# Substitutions in a minibinder against a Geobacillus methyltransferase

A helical phenylalanine stood out at this site, beside a sheet surface bearing more aromatic rings and several arginines. The target was a methyltransferase family protein from a Geobacillus species, possibly one domain of that protein. All structures and binding effects were predicted from modelled interfaces, and none was measured.

Target sequence: MDIGCGIGAETYFMAQNGLITTGIDISEIAINLAENRYKHENMTFKCCNLQNTGVNSNSVDFVNDRGTFQHLFTDQEQLAWLKEIKRIIKPGGWLFLRGIYSENPFPHYISPTLRGTISGYILGLNKDRVTNILGNDFDIVYARKIPWINDNSKMDGYMVLARRKGNESKLSFITK

Starting 74-residue minibinder: MKKEKYTQKEVEEIVDKKVEKFVKEAKTKEEKKKIAKEVIEKFNKMEPDNLIQAFILLIIRLIDKGKELLDYLQ

Structure prediction before any mutation:
């Protein structure tokens, strides 16, 4: 599943590689553009709120969130995201979270050069924030600062790979 | 289409070779799109679990080389 899929480029890439993929976004305009631009039998786009995706519990192997979680500014929004993401991911399934890095504890303005976003306000990712949000429900397998590169701006990003806690974990993962 | 199951080491080797080709050959946005298409075709044979691993590793390796996958898709 691709959370905040925008115009659907990454969603389409995953579907072309044989994954059964759903891209979701709250923007009806983004979803209409994605559906008109990309066609694939393994792919579905859906306009919905992150609080209720309509996806069955424990049905998703992999959740991708690039640049969407950073727009959730309140504890209520972040908790709703967490509750829905952990509900749909299978035990031992994967969350791949990427966003802008910041130690600023408050939402702040950045240049509106982010792909598929109109708002320049973000609440950044860092080690403490990610650990506090995910640490109870997920094993954080990999987390580091990365370049967050757009054509018109260069800043630090934060990349997180996490596995939903389960009864067992035989899954090995590439940790380099 | 018949899918294949790969070991973690085999997935790493496949991805590393694709990243190397991807980095060396890309010069323009149009060339980046062509290379991304070629990578997609080789990934289509993997089982879903291997494909998730390969997708994540591809992004990590491209970042290590100072590249962003999304720039190659648009």
């Amino acid at each position: 599943m691709d959370i905040g899929c925008g115009i659907g480029a990454e969603t389409y890439f995953m579907a072309q590689n044989g994954l059964i993929t759903t891209g979701i976004d709250i923007s009806e305009i983004a979803i209409n553009l994605a559906e008109n631009r990309y066609k694939h039998e393994n792919m579905t786009f859906k306009c919905c709120n992150l609080q209720n995706t309509g996806v069955n519990s424990n049905s998703v192997d992999f959740v991708n969130d690039r640049g969407t979680f950073q727009h959730l500014f309140t504890d209520q929004e972040q908790l709703a995201w967490l509750k829905e993401i952990k509900r749909i991911i299978k035990p031992g399934g994967w969350l791949f979270l990427r966003g802008i890095y910041s130690e600023n504890p408050f939402p702040h303005y950045i240049s509106p050069t982010l792909r598929g976003t109109i708002s320049g306000y973000i609440l950044g990712l860092n080690k403490d924030r990610v650990t506090n949000i995910l640490g109870n429900d997920f094993d954080i397998v990999y987390a580091r600062k990365i370049p967050w590169i757009n054509d018109n701006s260069k800043m630090d990003g934060y990349m997180v790979l996490a596995r939903r806690k389960g009864n067992e974990s035989k899954l090995s993962f590439i940790t380099k | 289409m018949k899918k294949e199951k790969y070991t973690q080491k085999e997935v790493e080797e496949i991805v590393d070779k694709k990243v190397e080709k991807f980095v060396k050959e890309a010069k323009t946005k149009e060339e980046k799109k062509k290379i991304a298409k070629e990578v997609i075709e080789k990934f289509n044979k993997m089982e879903p679990d291997n494909l998730i691993q390969a997708f994540i590793l591809l992004i990590i390796r491209l970042i290590d080389k100072g590249k962003e996958l999304l720039d190659y898709l648009q």

That phenylalanine, target F13, met the binder's second and third helices and the tail loop following them. Every substitution below was made in the binder, and the partners named for it belong to the target.

## Round 1: I56N

I56, in the third helix, rested against target F62, F96 and L161. With I56N, the target was predicted to be held about equally tightly, so the starting design remained the running best. The binder docked differently, with N56 against F13 and F96, so the tie did not show that the original hydrophobic spot tolerates an amide.

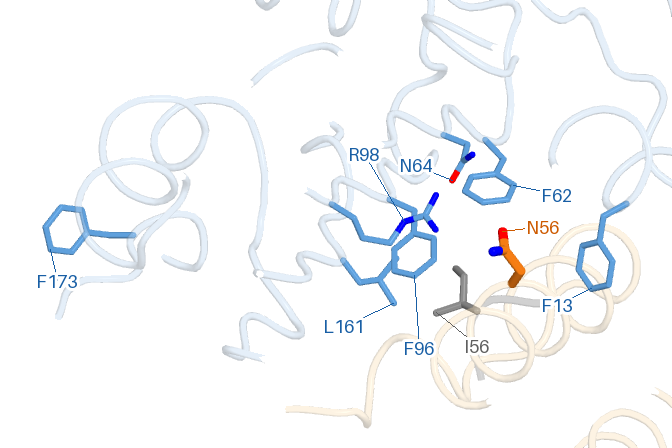
I56N near target F62, F96 and L161, with the old side chain gray, the new one orange and target residues blue. Only one of the repeated predictions is pictured each time, with dashes for its possible hydrogen bonds; the discussion ignores those that don't recur across predictions.

## Round 2: L51I/L70I

L51, early in the third helix, lay across target N17, G18 and L19, while tail residue L70 grazed A9, E10, R66 and R115. The pair counted as neutral for predicted binding and was dropped. The pose again differed, taking I51 to M159 and I70 to W94.

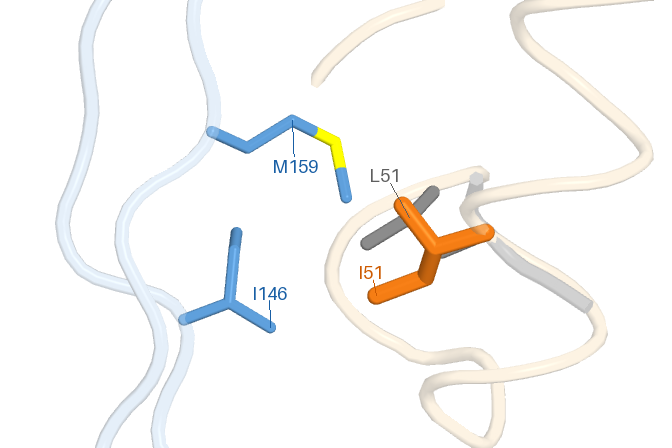
L51I with target I146 and M159, the old binder laid onto the new pose.

## Round 3: L51P/I63G

L51 covered target N17 through L19, and I63, later in the same helix, touched I146. For this variant, predicted affinity fell relative to the running best. No reliable docking arrangement emerged. Proline and glycine both tend to destabilize helices, so either could have disturbed the main binding helix.

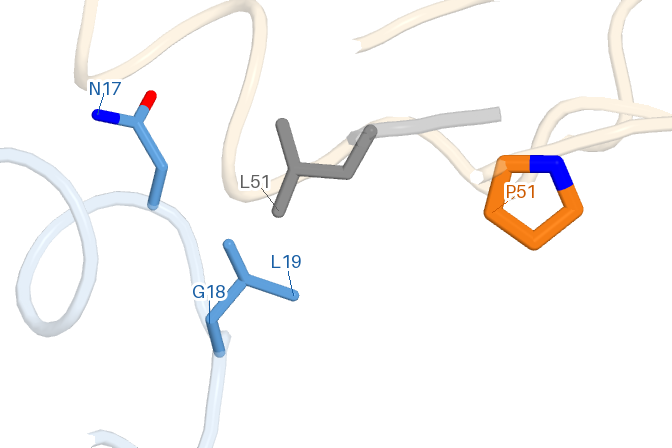
L51P laid onto the earlier pose, beside target N17, G18 and L19.

## Round 4: I59V/E68D

I59, midway along the third helix, touched target F96 and R98. E68, in the tail, formed a salt bridge with R66 but sat near the like-charged E10. The variant came out higher in predicted affinity and became the running best.

V59 kept F96 and left R98. D68 kept the salt bridge, touched I149 and no longer crowded E10. Less repulsion or an easier fit near R98 might have helped, but the effects were not separated.

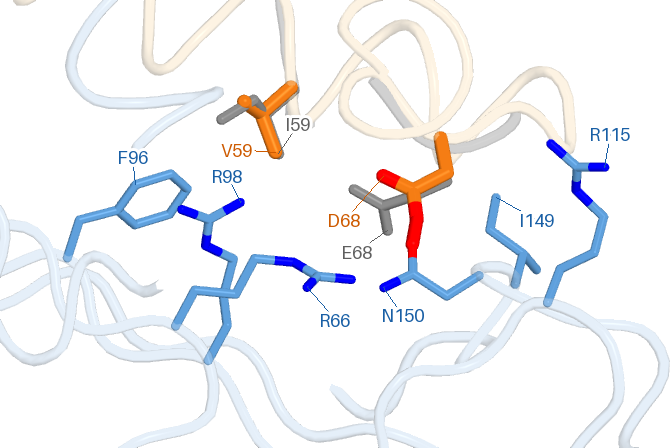
I59V/E68D with target R66, F96, R98 and I149.

## Round 5: F55Y

F55, in the third helix, sat among target F13, M14, F62 and F96. With F55Y, the target was expected to be held more tightly, and the substitution was carried forward.

Y55 retained F13, M14 and F62, traded F96 for L19, and hydrogen-bonded to E10. Binder I56 also reached W94, and I60 reached F96. Tyrosine probably suited this spot because its ring preserved hydrophobic packing while its hydroxyl found a polar partner.

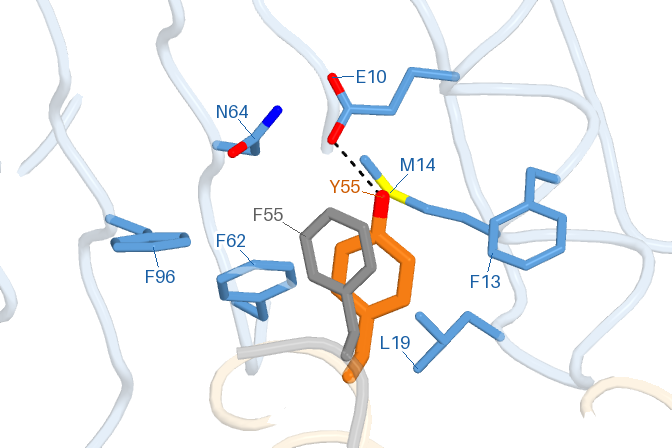
F55Y among target E10, F13, M14 and F62.

## Round 6: L58M

L58, in the third helix, leaned on target F13. The model treated L58M as neutral for binding, and leucine stayed. Methionine touched the same ring, apparently doing the same hydrophobic job.

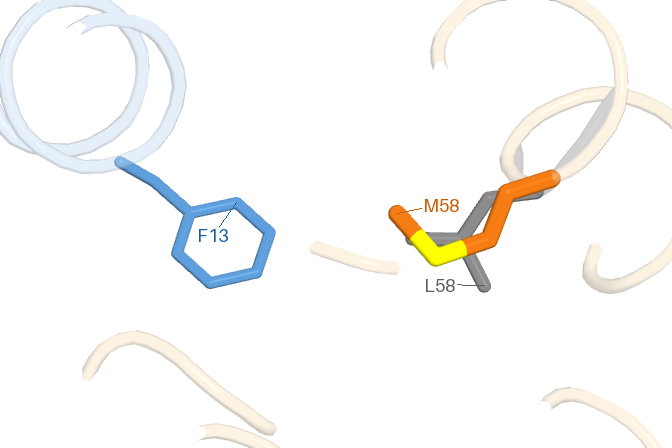
L58M beside target F13.

## Round 7: I52E/I60L/D68R

In the third helix, I52 touched target D61 and F62, and I60 touched F96, Y142 and M159. Tail residue D68 paired with R66. Predicted affinity declined for this variant, which was set aside.

In a different pose, E52 took over the R66 salt bridge, L60 moved to L19 and F62, and R68 had no lasting partner. Placing an acid near D61 and a base near R66 plausibly disfavored the original arrangement.

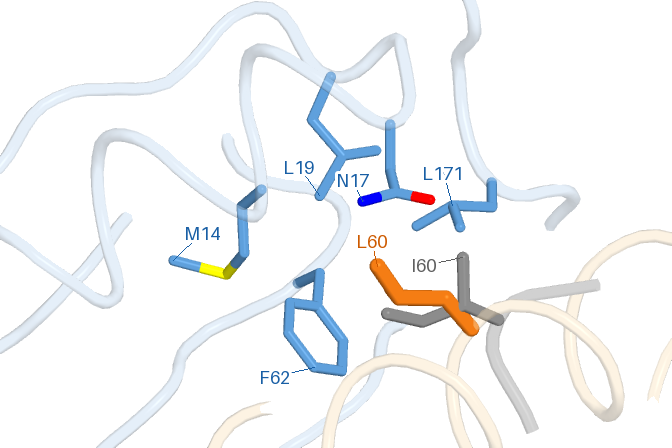
I60L with target L19 and F62, the old binder laid onto the new pose.

## Round 8: L51I/I63G/K65R

All of these lay in the third helix: L51 against target N17 through L19, I63 against I146, and K65 without a regular partner. The variant was far lower in predicted affinity and was discarded. The model could not place it reliably. I63G, shared with round 3, was a reasonable suspect because glycine removes packing and loosens a helix, but it was never tested alone.

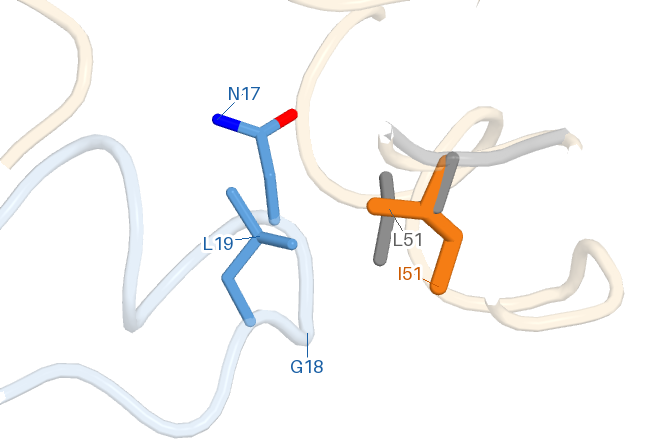
L51I laid onto the earlier pose, beside target N17, G18 and L19.

## Round 9: F43Y

F43, in the second helix, lay against target N17. With F43Y, the model predicted a tighter hold, making this the running best.

The contacts did not explain the gain. Y43 only brushed N17, binder I40 lost F13, L51 lost N17, and N44 lost its hydrogen bond to the Q16 backbone. Binder D49 also approached the like-charged D61.

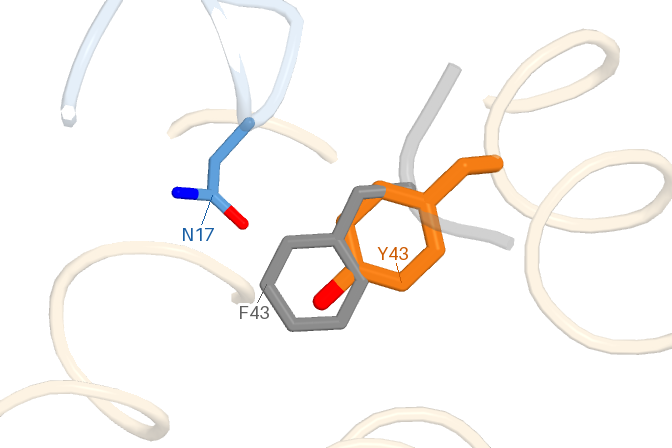
F43Y beside target N17.

## Round 10: V39A/L51I/D64E

V39, in the second helix, had no consistent target partner. In the third, L51 touched G18 and D64 formed a salt bridge with R144. The combination was a large downgrade to predicted binding and was not kept.

The pose shifted. I51 touched G18 and L19, but E64 lost R144, and A39 remained unengaged. The broken salt bridge was a plausible cause, although the smaller A39 could also have weakened the binder's own packing.

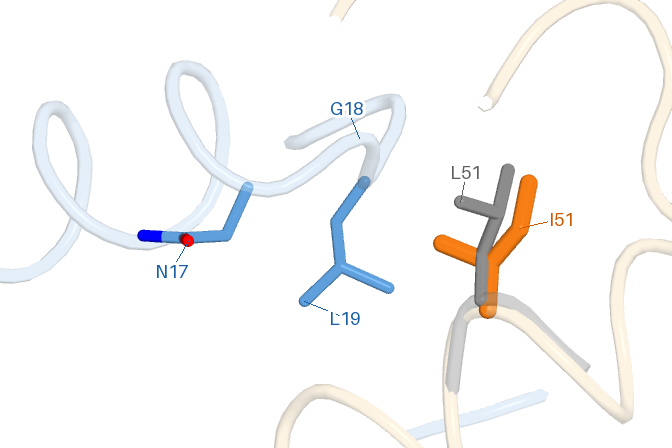
L51I beside target N17, G18 and L19.

## Round 11: L70N

Tail residue L70 rested on target A9. For L70N, predicted affinity fell sharply, and leucine was retained. N70 met I149 instead, and binder I56 lost a contact with F173. A polar amide probably could not replace leucine in holding the tail against the target's helix.

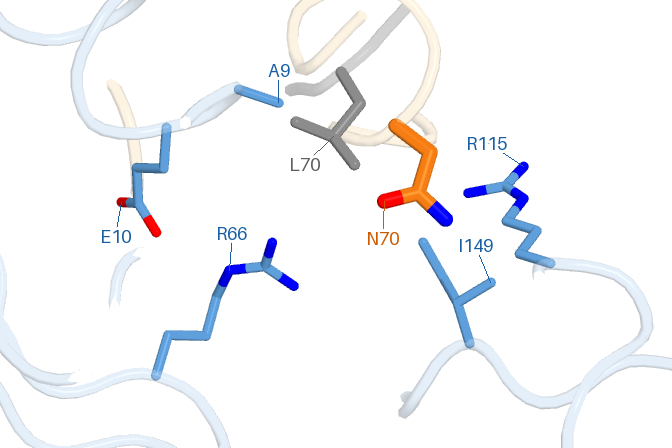
L70N with target A9, E10, R66 and I149.

## Round 12: Q53I/L70N

Q53, in the third helix, touched target F173, and L70 touched A9. The variant was lower in predicted affinity, leaving the running best unchanged.

I53 lay against W94, while N70 only skimmed R66 and R115. The loss was milder than with L70N alone, suggesting that isoleucine against the tryptophan ring offered partial compensation.

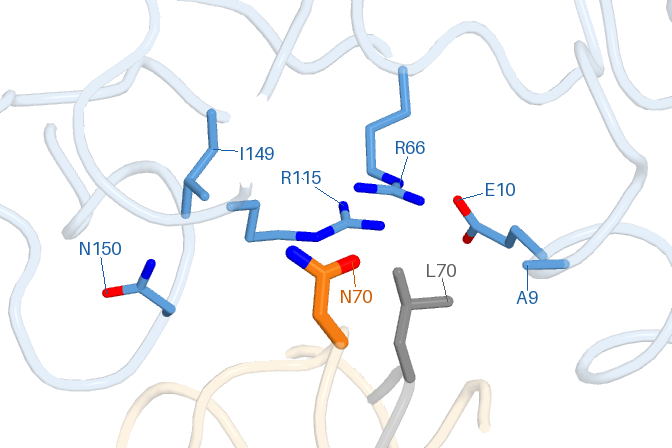
L70N with target A9, R66 and R115.

## Round 13: L69D

L69, in the tail, touched target E10 and F13. With L69D, the target was predicted to be held more weakly, so it was not adopted.

D69 formed a salt bridge with R66, hydrogen-bonded to the backbones of P147 and I149, and touched W148. Binder Y72 reached F13 and R98. These new interactions apparently did not repay the loss of leucine on F13, perhaps because burying a carboxylate costs hydration.

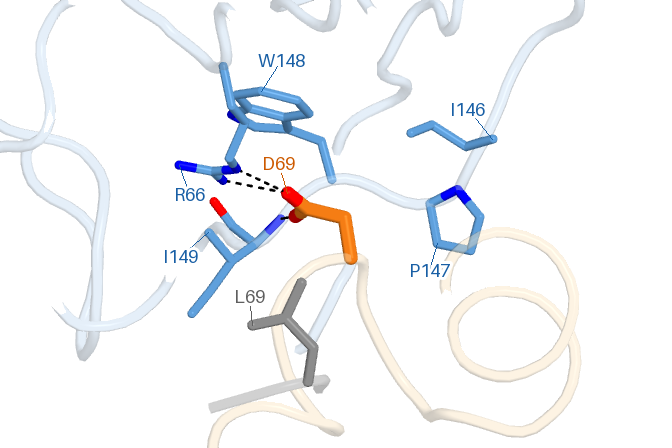
L69D with target R66, P147, W148 and I149, the old binder laid onto the new pose.

## Round 14: A36I/Q53I/L70N

A36, in the second helix, made no persistent target contact, while Q53 touched F173 and L70 touched A9. This set was a downgrade to predicted binding and was dropped.

I36 found no partner, I53 touched W94 and F173, and N70 hardly reached R66 and I149. The outcome resembled round 12, so L70N probably remained the liability.

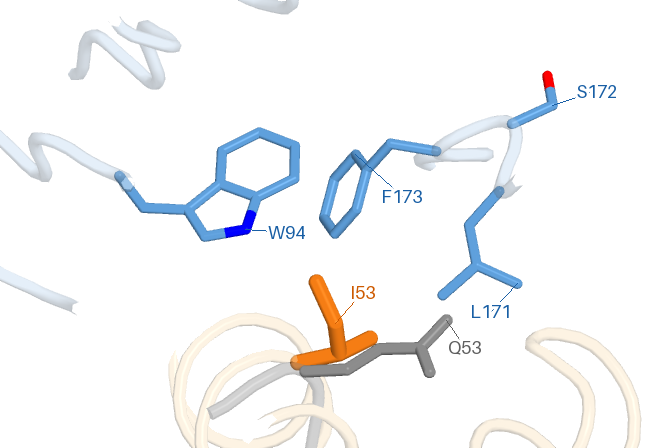
Q53I with target W94 and F173.

## Round 15: A36I/L51I/Q53I

A36 was still unengaged, L51 touched target G18, and Q53 touched F173. Predicted affinity rose for this variant, which became the running best.

I36 reached F13, I51 spanned N17 through L19, and I53 met W94. Binder I40 regained F13, Y43 settled against N17, and N44 recovered its bond to the Q16 backbone. Broader hydrophobic coverage, with L70 intact, probably helped. Each substitution had also appeared in variants predicted to bind more weakly, and none could take sole credit.

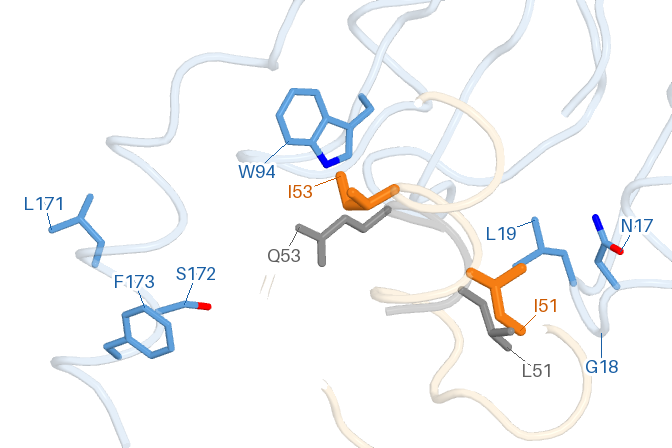
L51I/Q53I with target N17, G18, L19 and W94.

## Round 16: V59A/I60V/Q74N

In the third helix, V59 touched target F96, and I60 touched Y142 and M159. Terminal Q74 grazed R37. The variant was much lower in predicted affinity and was rejected.

A59 and V60 kept their partners, N74 made only glancing contacts, and binder L73 lost A9. The smaller side chains may have filled the space against the sheet less completely.

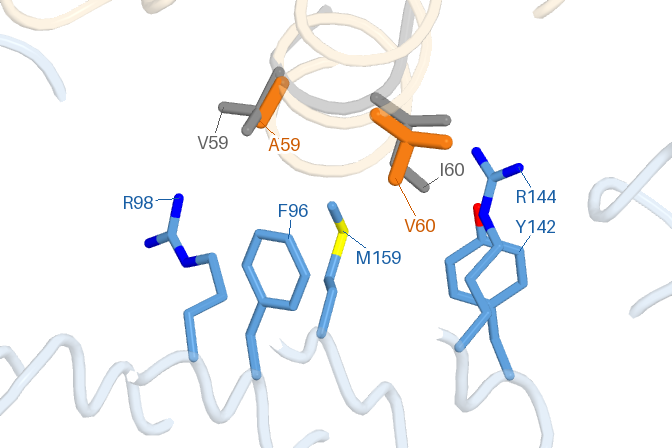
V59A/I60V with target F96, Y142 and M159.

## Round 17: I40V/I52V/D68E

I40, in the second helix, touched target F13 and Q16. I52 touched L19 and F62, and D68 paired with R66. With these substitutions, the predicted hold was far weaker, and none was kept.

V40 slipped to N17, V52 traded L19 for W94, and E68 lost the salt bridge. Binder N44 also lost its hydrogen bonds with Q16 and N17. Shortening the isoleucines may have unseated the helices.

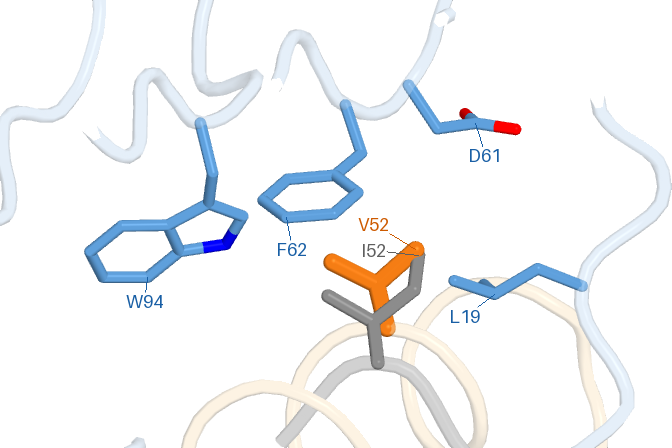
I52V with target L19, F62 and W94.

## Round 18: D68E

Tail residue D68 formed a salt bridge with target R66. On its own, D68E was neutral for predicted binding, so aspartate stayed. E68 preserved the bridge and touched I149.

Either acid apparently served. This pointed toward the valines for the loss in round 17 and raised the possibility that I59V mattered more in round 4, although the background had since changed.

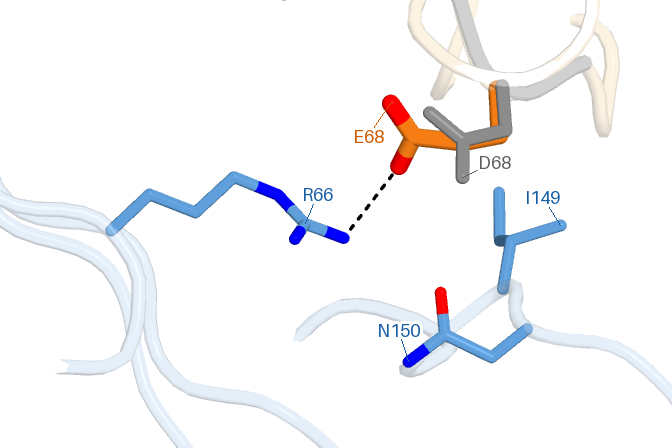
D68E with target R66, I149 and N150.

## What the predictions favor

The best design came from round 15 and carried A36I/F43Y/L51I/Q53I/F55Y/I59V/E68D. Its interface was confidently modelled, and its predicted binding was far better than at the start.

Final sequence: MKKEKYTQKEVEEIVDKKVEKFVKEAKTKEEKKKIIKEVIEKYNKMEPDNIIIAYILLVIRLIDKGKDLLDYLQ

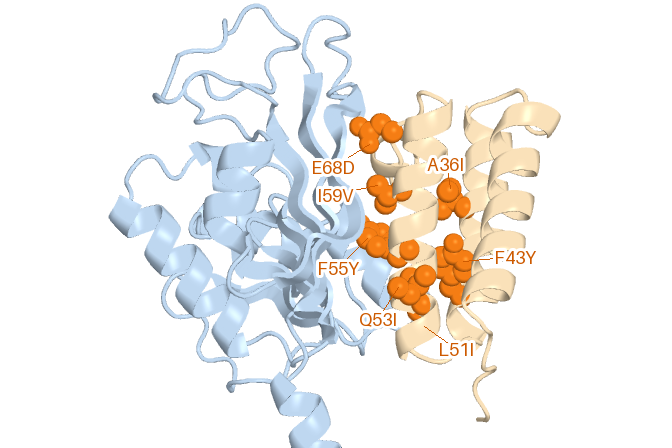
The final complex, with the target pale blue, the binder pale orange and side chains changed from the start as orange spheres.

The predictions favored a hydrophobic surround for target F13, supplied by binder I36, I40, Y55, L58, L69 and L73. Methionine served equally at 58. Tyrosine was preferred to phenylalanine at 55, where it bonded to target E10, and at 43, for unclear reasons.

Branched hydrophobic side chains covered the neighboring surface: I51 on target N17 through L19, I52 and I56 on F62, I53 on W94, V59 on F96, I60 on Y142 and M159, and I63 on I146. At the margins, the favored design paired D64 with target R144 and an acid at 68 with R66, while N44 bonded to the backbone of Q16 and N17.

The clearest things to avoid were aspartate at 69 and asparagine at 70, each of which lowered predicted binding alone. Evidence from combined substitutions also argued against proline or glycine in the third helix, charge reversal at 68, lengthening D64, and shrinking the final design's side chains at 40, 52, 59 and 60.